# Single-residue changes in a minibinder against an Acinetobacter HEPN domain-containing protein

The target is a HEPN domain-containing protein from Acinetobacter.

Target sequence: MSAQDVLTYCREMLSKPSSIEHMQSRNIVSRAYYFTYYECINHVEKRLGWDETTTKGGVHTRALSRLLDKTYADIQKQEDAALIYNRINNLKKLRVRADYKLDSNISRTTAEYCVAEAEKISFDLASL

Starting binder sequence: MSERERVYAAARRKADRFLRRRGISARDMSSATYDDLVDFLLILGFGDYMSYDELEEFISGLA

Backbone model:
């Protein structure tokens, strides 16, 4: 399963009506976040050459924080990476709400935002 | 006025309008409305300038 398969799945789910739309929206939000997480890991491994086997327990925050590494040669790229980190972290927070706060509402519009933002983040990561 | 002050002022105008259009007082905001407002500000692009925690702190200070 590739990261792009996750994004494709999210788009397919958004295109179909569902009688349990709130659960569908929650699943989409969760999977869109995981797409950005995997895209970040892929970028960090390619750029920094780190072995993927270092990503265990407590690993989301550590992996995402690698975008804050000051070894980027260009100050503009360092700033761009820090902004991408914040944007991914925003999706992470929405995922926590979707997965663990059953009384909260997750709208279809929020799920649409998460998918669009995830795709934009992937594009912006590639430009680093 | 700093860029941060401009961003927060804009976020305040959008949040106030959001609540006004719905007839909701910030003092009486339900948890569902709170979540909707967080999402509204994110969808408008404020997440590019404010972290999620900053957005929550901002919304909590509206009351």

Every structure and every verdict on binding here comes from prediction, not measurement.

## p.Tyr52Asp

The starting binder is the first parent. Its Tyr52, in helix 3, rests against target Asn90, Lys93 and Leu94, and its backbone hydrogen-bonds to Asn90. With aspartate in its place, computed binding goes down sharply.

The model cannot place this variant with confidence. A short, charged side chain probably fails to cover the surface that the ring covers, particularly the nonpolar target Leu94. Tyr52 stays.

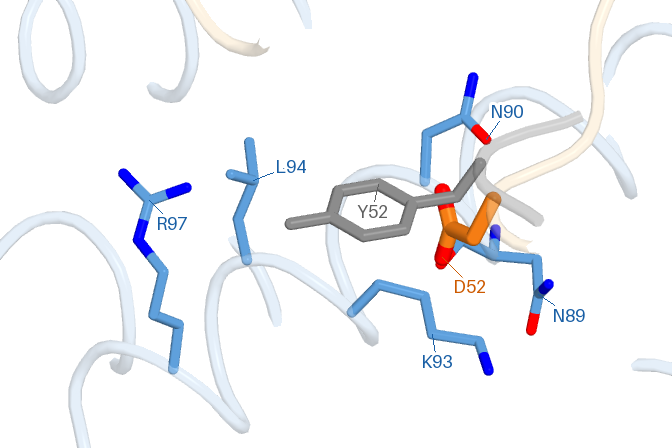
The p.Tyr52Asp variant laid onto the parent's pose, with the old side chain in gray, the new one in orange, and target Asn89, Asn90, Lys93, Leu94 and Arg97 in blue. Here and below, any dashes link polar atoms that lie close in one sampled model; the text follows the consensus of the predictions, so the two can differ.

## p.Val38Leu

This change lengthens binder Val38, a helix 2 residue that only grazes target Arg97. The variant scores far below the parent and is dropped.

No reliable pose emerges, and so faint an original contact does not explain the loss. Leucine may crowd its neighbours, but that is a guess.

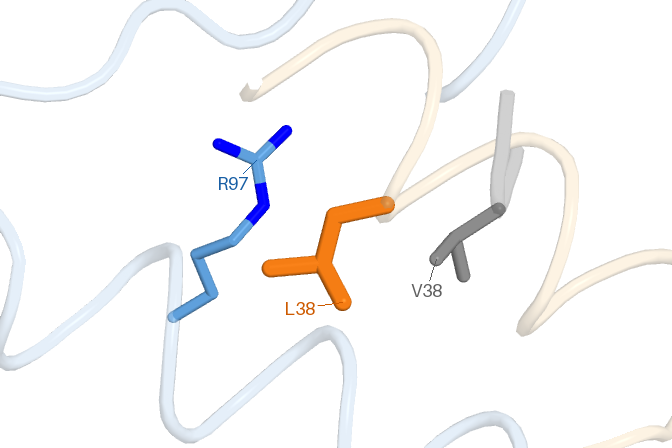
Binder p.Val38Leu beside target Arg97.

## p.Asp39Val

Binder Asp39, in helix 2, forms a salt bridge with target Arg97 and both touches and hydrogen-bonds to target Thr110. The predicted effect of putting valine here is negative.

The variant's placement is uncertain, but valine's side chain can offer neither a charge nor a hydrogen bond, which likely accounts for the decline. The parent keeps Asp39.

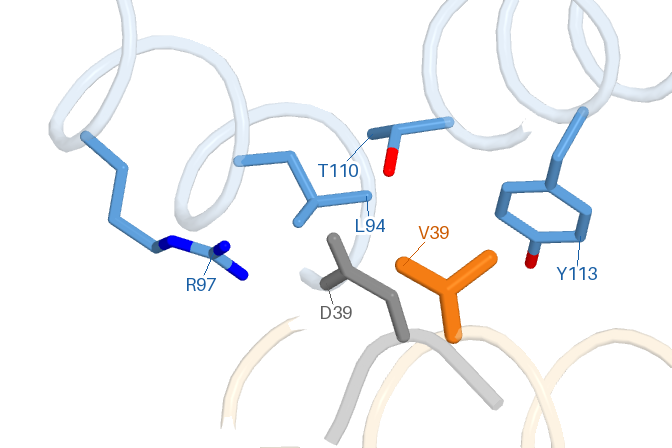
Binder p.Asp39Val with target Leu94, Arg97, Thr110 and Tyr113.

## p.Tyr52Trp

Tryptophan puts a larger aromatic group where binder Tyr52 meets target Asn90, Lys93 and Leu94. The modelled interaction gets much weaker, so the change is set aside.

There is no dependable pose to inspect. Aromatic character alone seems insufficient, and the fused rings may be the wrong shape for this spot.

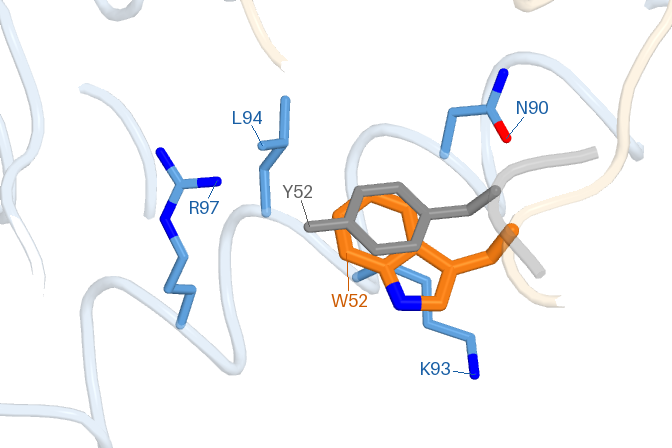
The p.Tyr52Trp variant overlaid on the parent's pose, with target Asn90, Lys93, Leu94 and Arg97.

## p.Asp35Trp

In helix 2, binder Asp35 lies against target Arg97. Swapping it for tryptophan makes the design far less likely to bind, by the model.

The prediction settles on no clear arrangement. Although tryptophan can stack on arginine, a small acid plausibly suits this positively charged neighbourhood better than a bulky neutral group. Asp35 is retained.

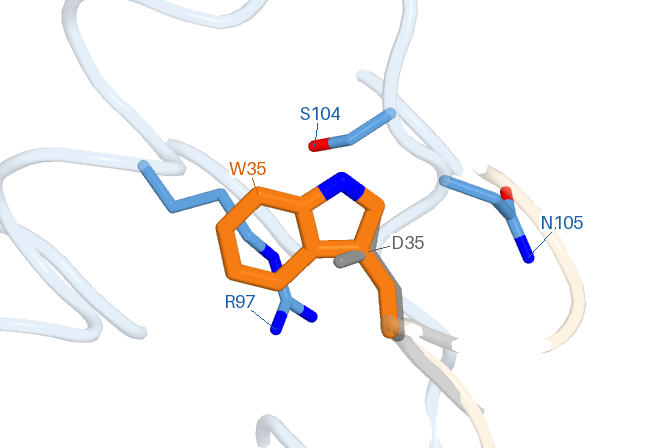
Binder p.Asp35Trp near target Arg97, Ser104 and Asn105.

## p.Tyr52Arg

Here arginine replaces the binder ring that covers target Asn90, Lys93 and Leu94. Computed binding goes down steeply, and the parent stands.

Without a trustworthy pose, the reason has to be inferred. Arginine is long enough to reach, but it is flexible and would bring positive charge close to target Lys93 and Arg97.

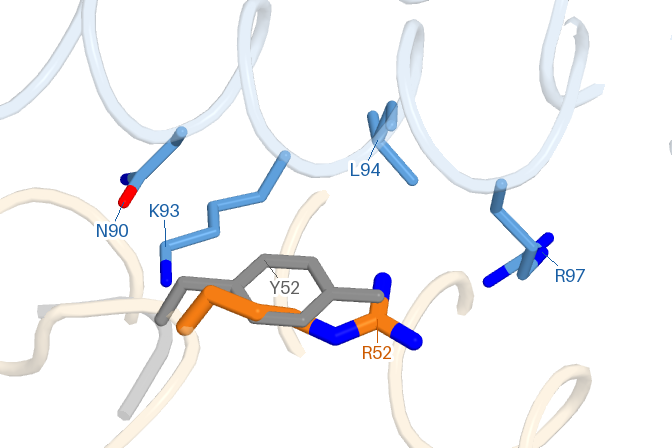
The p.Tyr52Arg variant placed on the parent's pose, beside target Asn90, Lys93, Leu94 and Arg97.

## p.Leu42Phe

Binder Leu42 extends from helix 2 to sit among target Asn90, Leu94 and Tyr113. Changing it to phenylalanine has a strongly negative predicted effect.

The model finds no convincing way to dock the variant. Both side chains are hydrophobic, so shape is the likely problem: a broad, rigid ring may not fit where leucine does. Leu42 remains.

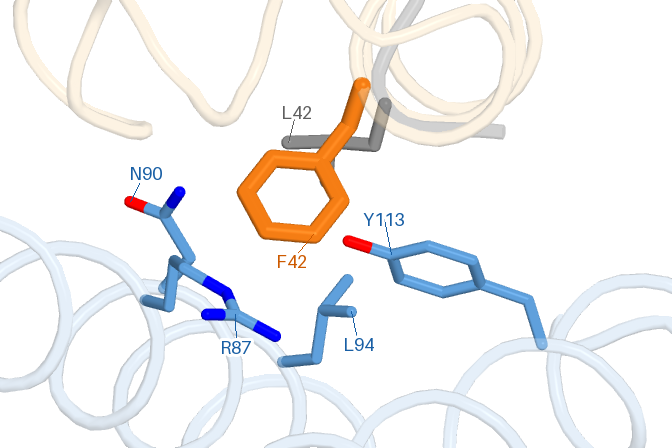
The p.Leu42Phe variant superimposed on the parent's pose, with target Arg87, Asn90, Leu94 and Tyr113.

## p.Ile43Met

Next along helix 2, binder Ile43 contacts target Thr109 and Tyr113. The methionine variant scores below the parent and is not kept.

Its contacts cannot be read with confidence. Methionine is nonpolar too, but it is unbranched and more mobile, so it may sit less snugly on this patch.

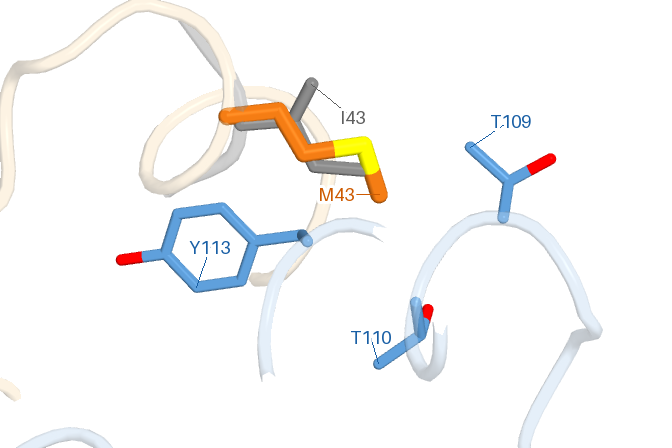
Binder p.Ile43Met against target Thr109, Thr110 and Tyr113.

## p.Asp48Arg

Binder Asp48 lies in the loop between helices 2 and 3, close to another negative charge, target Glu117. With the charge reversed by arginine, computed binding goes up, and this variant becomes the parent.

Arg48 gains no salt bridge and itself ends up near a like charge, target Arg87. The benefit therefore probably comes from removing the acid beside Glu117 more than from anything particular to arginine.

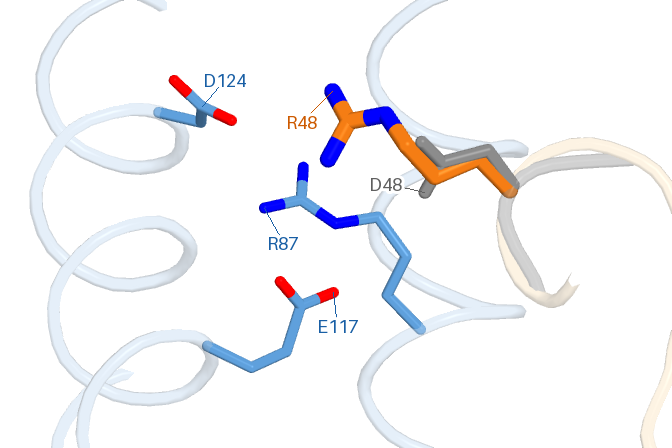
Binder p.Asp48Arg with target Arg87, Glu117 and Asp124.

## p.Ser51Pro

Proline replaces binder Ser51, a loop residue just before helix 3 that brushes target Asn86 and Asn90. The modelled interaction gets stronger, so Pro51 joins Arg48 in the parent.

Pro51 settles against target Asn86, while the backbone of binder Gly47 loses its hydrogen bond to that same residue. Closer packing or a stiffer loop may outweigh the lost bond in this background.

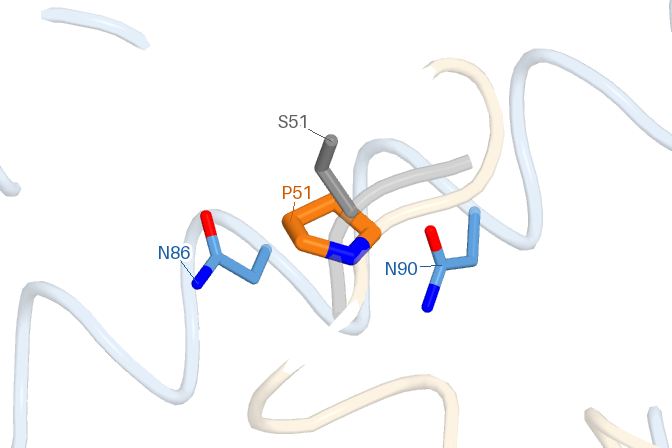
Binder p.Ser51Pro next to target Asn86 and Asn90.

## p.Tyr52Glu

In the current parent, binder Tyr52 keeps its contacts with target Asn90, Lys93 and Leu94 and also hydrogen-bonds to target Arg97. With glutamate there, the variant scores far below the parent and is discarded.

No pose is predicted with confidence. An acid could in principle pair with target Lys93 or Arg97, but opposite charge apparently cannot substitute for the ring's packing.

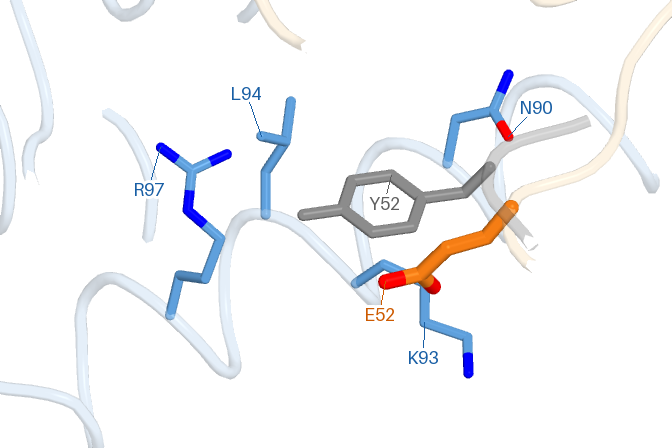
The p.Tyr52Glu variant laid over the parent's pose, with target Asn90, Lys93, Leu94 and Arg97.

## p.Tyr34Lys

This change puts lysine at binder Tyr34, a helix 2 position with no consistent target contact. The predicted effect is positive, and Lys34 is carried forward with Arg48 and Pro51.

Lys34 makes no lasting contact either, but its neighbour, binder Asp35, gains a hydrogen bond to target Ser104. The effect may be indirect, perhaps a small adjustment in how helix 2 sits. The contacts alone do not establish the cause.

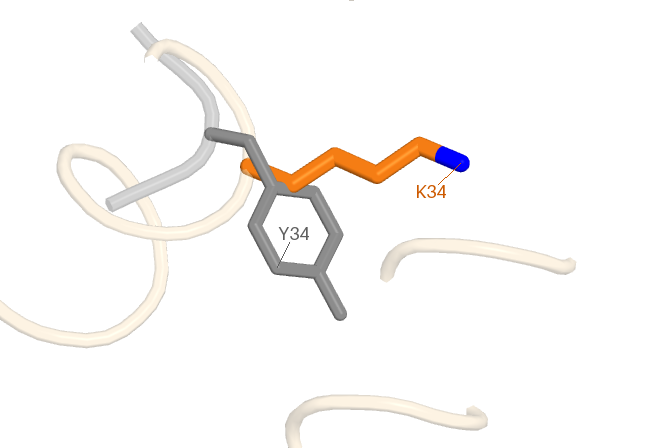
Binder p.Tyr34Lys, with no target residue close enough to be drawn.

## p.Leu42Ile

Binder Leu42, which touches target Asn90, Leu94 and Tyr113, is exchanged for its isomer isoleucine. By the model, the variant is much less likely to bind, and leucine stays.

Of those partners, Ile42 keeps only Tyr113, and binder Asp39 also stops packing against target Thr110. Moving the branch toward the backbone seems to cost the reach this site needs. Together with the phenylalanine result, that suggests hydrophobicity is useful here only in a closely fitting shape.

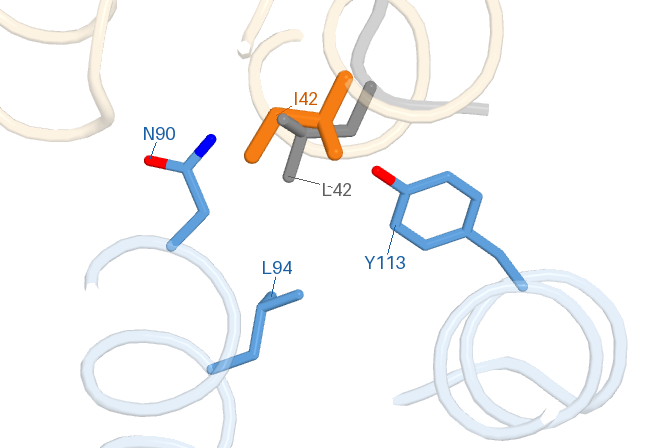
Binder p.Leu42Ile among target Asn90, Leu94 and Tyr113.

## p.Tyr52Val

Valine offers a small nonpolar side chain where binder Tyr52 spans target Asn90, Lys93, Leu94 and Arg97. Computed binding goes down by a wide margin, leaving the parent in place.

Val52 preserves the backbone hydrogen bond to Asn90 and still touches Asn90 and Lys93, but it loses Leu94 and Arg97. The bond from binder Asp35 to target Ser104 also disappears. Tyrosine's value probably lies in reaching across the whole patch.

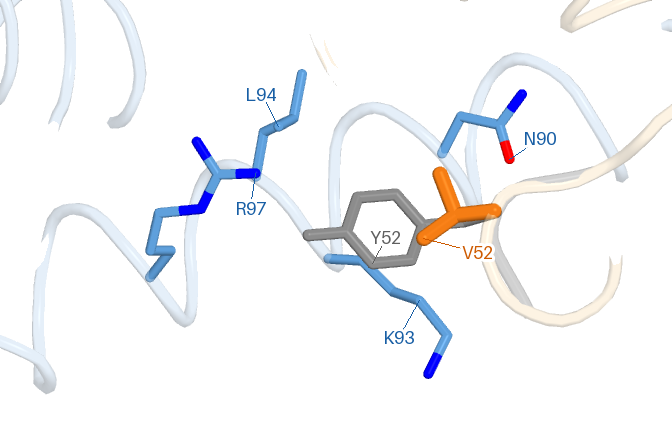
Binder p.Tyr52Val facing target Asn90, Lys93, Leu94 and Arg97.

## p.Tyr52Asp, revisited

Aspartate again replaces binder Tyr52, now in the parent carrying Lys34, Arg48 and Pro51, where the tyrosine contacts target Asn90, Lys93, Leu94 and Arg97. The modelled interaction gets far weaker, and the change is rejected.

Asp52 forms a salt bridge with Arg97, and the pose shifts. Binder Asp35 loses the packing and salt bridge it has with Arg97 in the parent, along with its hydrogen bond to target Ser104. It instead touches target Asn105 and bonds to that residue's backbone, while binder Asp36 hydrogen-bonds to target Ser107. These new polar contacts seem a poor trade for the ring and the original arrangement.

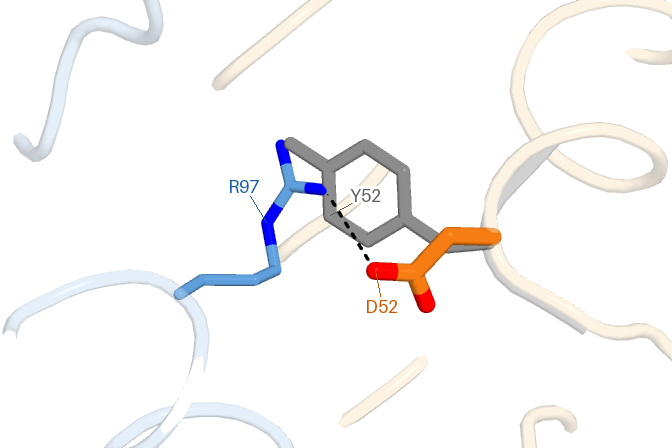
Binder p.Tyr52Asp beside target Arg97, with the parent laid onto the variant's pose.

## p.Arg48Met

In the present parent, binder loop residue Arg48 only skims target Leu83. Replacing it with methionine leaves computed binding about the same, so Arg48 stays.

Met48 lies against target Leu83 and Arg87 and makes a backbone hydrogen bond to target Asn86, while binder Asp35 loses its bond to target Ser104. The gains and the loss may cancel, or none may matter much.

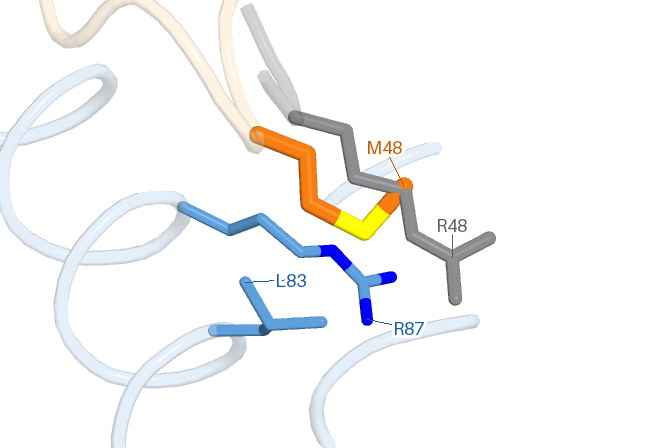
Binder p.Arg48Met with target Leu83 and Arg87.

## p.Arg48Asn

Asparagine, shorter and neutral, takes the place of binder Arg48 and its glancing contact with target Leu83. The variant scores roughly level with the parent and is not adopted.

Asn48 makes only marginal contact with target Leu83, Asn86, Arg87 and Glu117. Arginine, methionine and asparagine performing alike supports the idea that the earlier gain comes from removing aspartate.

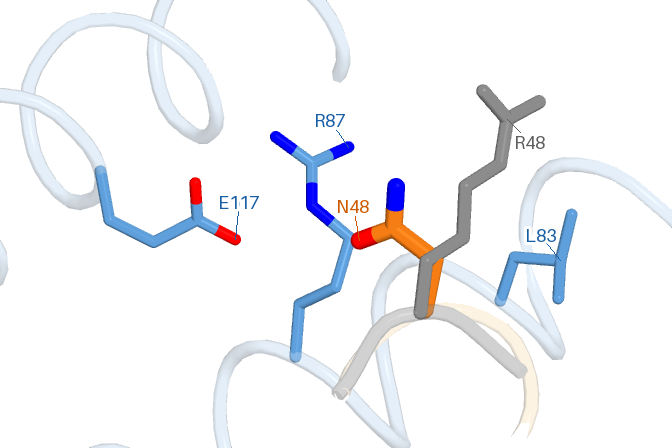
Binder p.Arg48Asn near target Leu83, Arg87 and Glu117.

## p.Pro51Ser

This change returns binder Pro51, which rests on target Asn86, to the starting serine. The predicted effect is about neutral, and the parent keeps proline.

Ser51 lightly touches target Asn86 and Asn90, and binder Gly47 recovers its backbone hydrogen bond to Asn86. Proline's earlier advantage does not show here, so it may depend on the surrounding sequence. The contacts do not explain the difference.

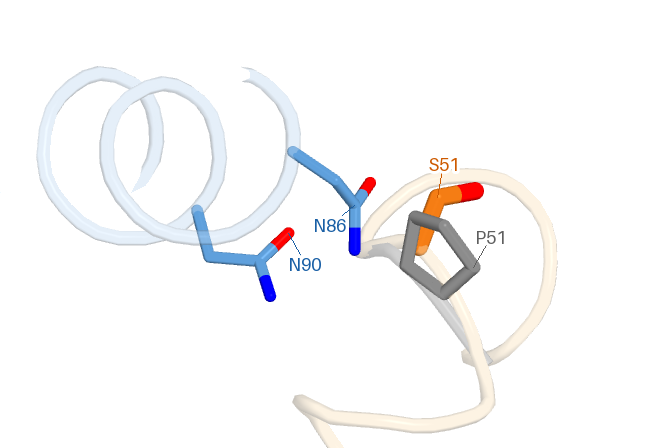
Binder p.Pro51Ser alongside target Asn86 and Asn90.

## p.Pro51Thr

Threonine brings a branched, polar side chain to the loop position where binder Pro51 meets target Asn86. By the model, the variant is about as likely to bind as the parent, which is retained.

Thr51 only grazes target Asn86 and Asn90. Close packing at this position appears dispensable in this background.

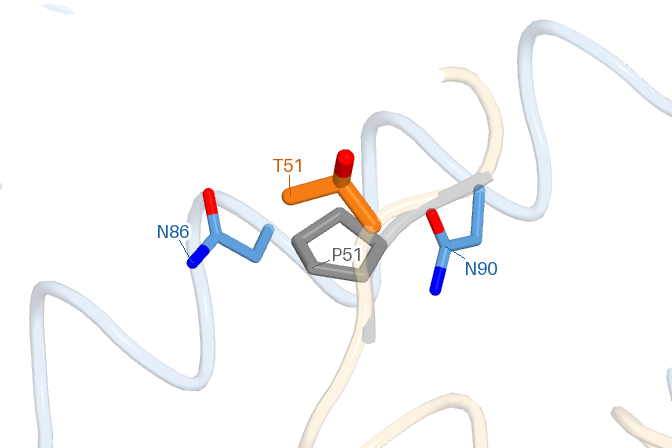
Binder p.Pro51Thr with target Asn86 and Asn90.

## The resulting design and what the target wants

The best design overall carries p.Tyr34Lys, p.Asp48Arg and p.Ser51Pro. It scores far above the starting binder, and its interface is predicted with confidence.

Final binder sequence: MSERERVYAAARRKADRFLRRRGISARDMSSATKDDLVDFLLILGFGRYMPYDELEEFISGLA

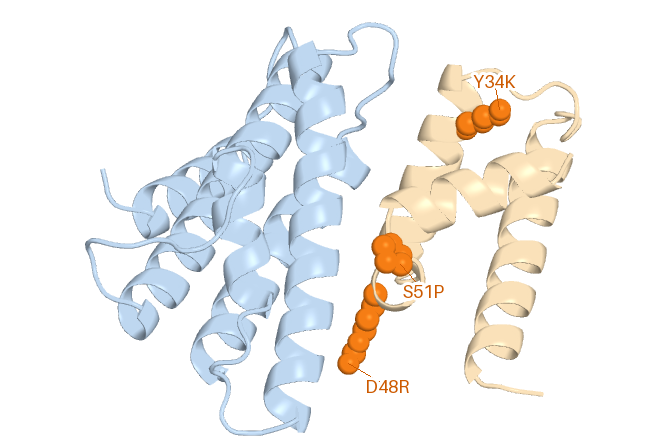
The whole final complex, with the target in pale blue, the binder in pale orange, and the side chains that differ from the start as orange spheres.

The predictions favor a closely fitted nonpolar centre. Binder Tyr52 covers target Asn90, Lys93 and Leu94 and hydrogen-bonds to Arg97, and every replacement tried scores far below it. Binder Leu42 fits among target Asn90, Leu94 and Tyr113, where neither isoleucine nor phenylalanine can stand in. Against target Thr109 and Tyr113, binder Ile43 is preferred to methionine.

Around that centre, the favored design meets the target's positive charges with small acids. Binder Asp35 and Asp39 both form salt bridges with target Arg97, and they hydrogen-bond to target Ser104 and Thr110, respectively. Binder Asp53 pairs with target Lys93, although no variant tests it. The backbones of binder Gly47 and Tyr52 add hydrogen bonds to target Asn90.

The computed gains come from the periphery. Binder position 48 accepts arginine, methionine or asparagine, with aspartate near target Glu117 the thing to avoid. Position 51 accepts proline, serine or threonine in the final background, and lysine is favored over tyrosine at position 34 without steadily touching the target. The predictions argue against adding bulk at binder positions 35 and 38, trading Asp39 for a nonpolar residue, or giving up the ring of Tyr52 for a salt bridge.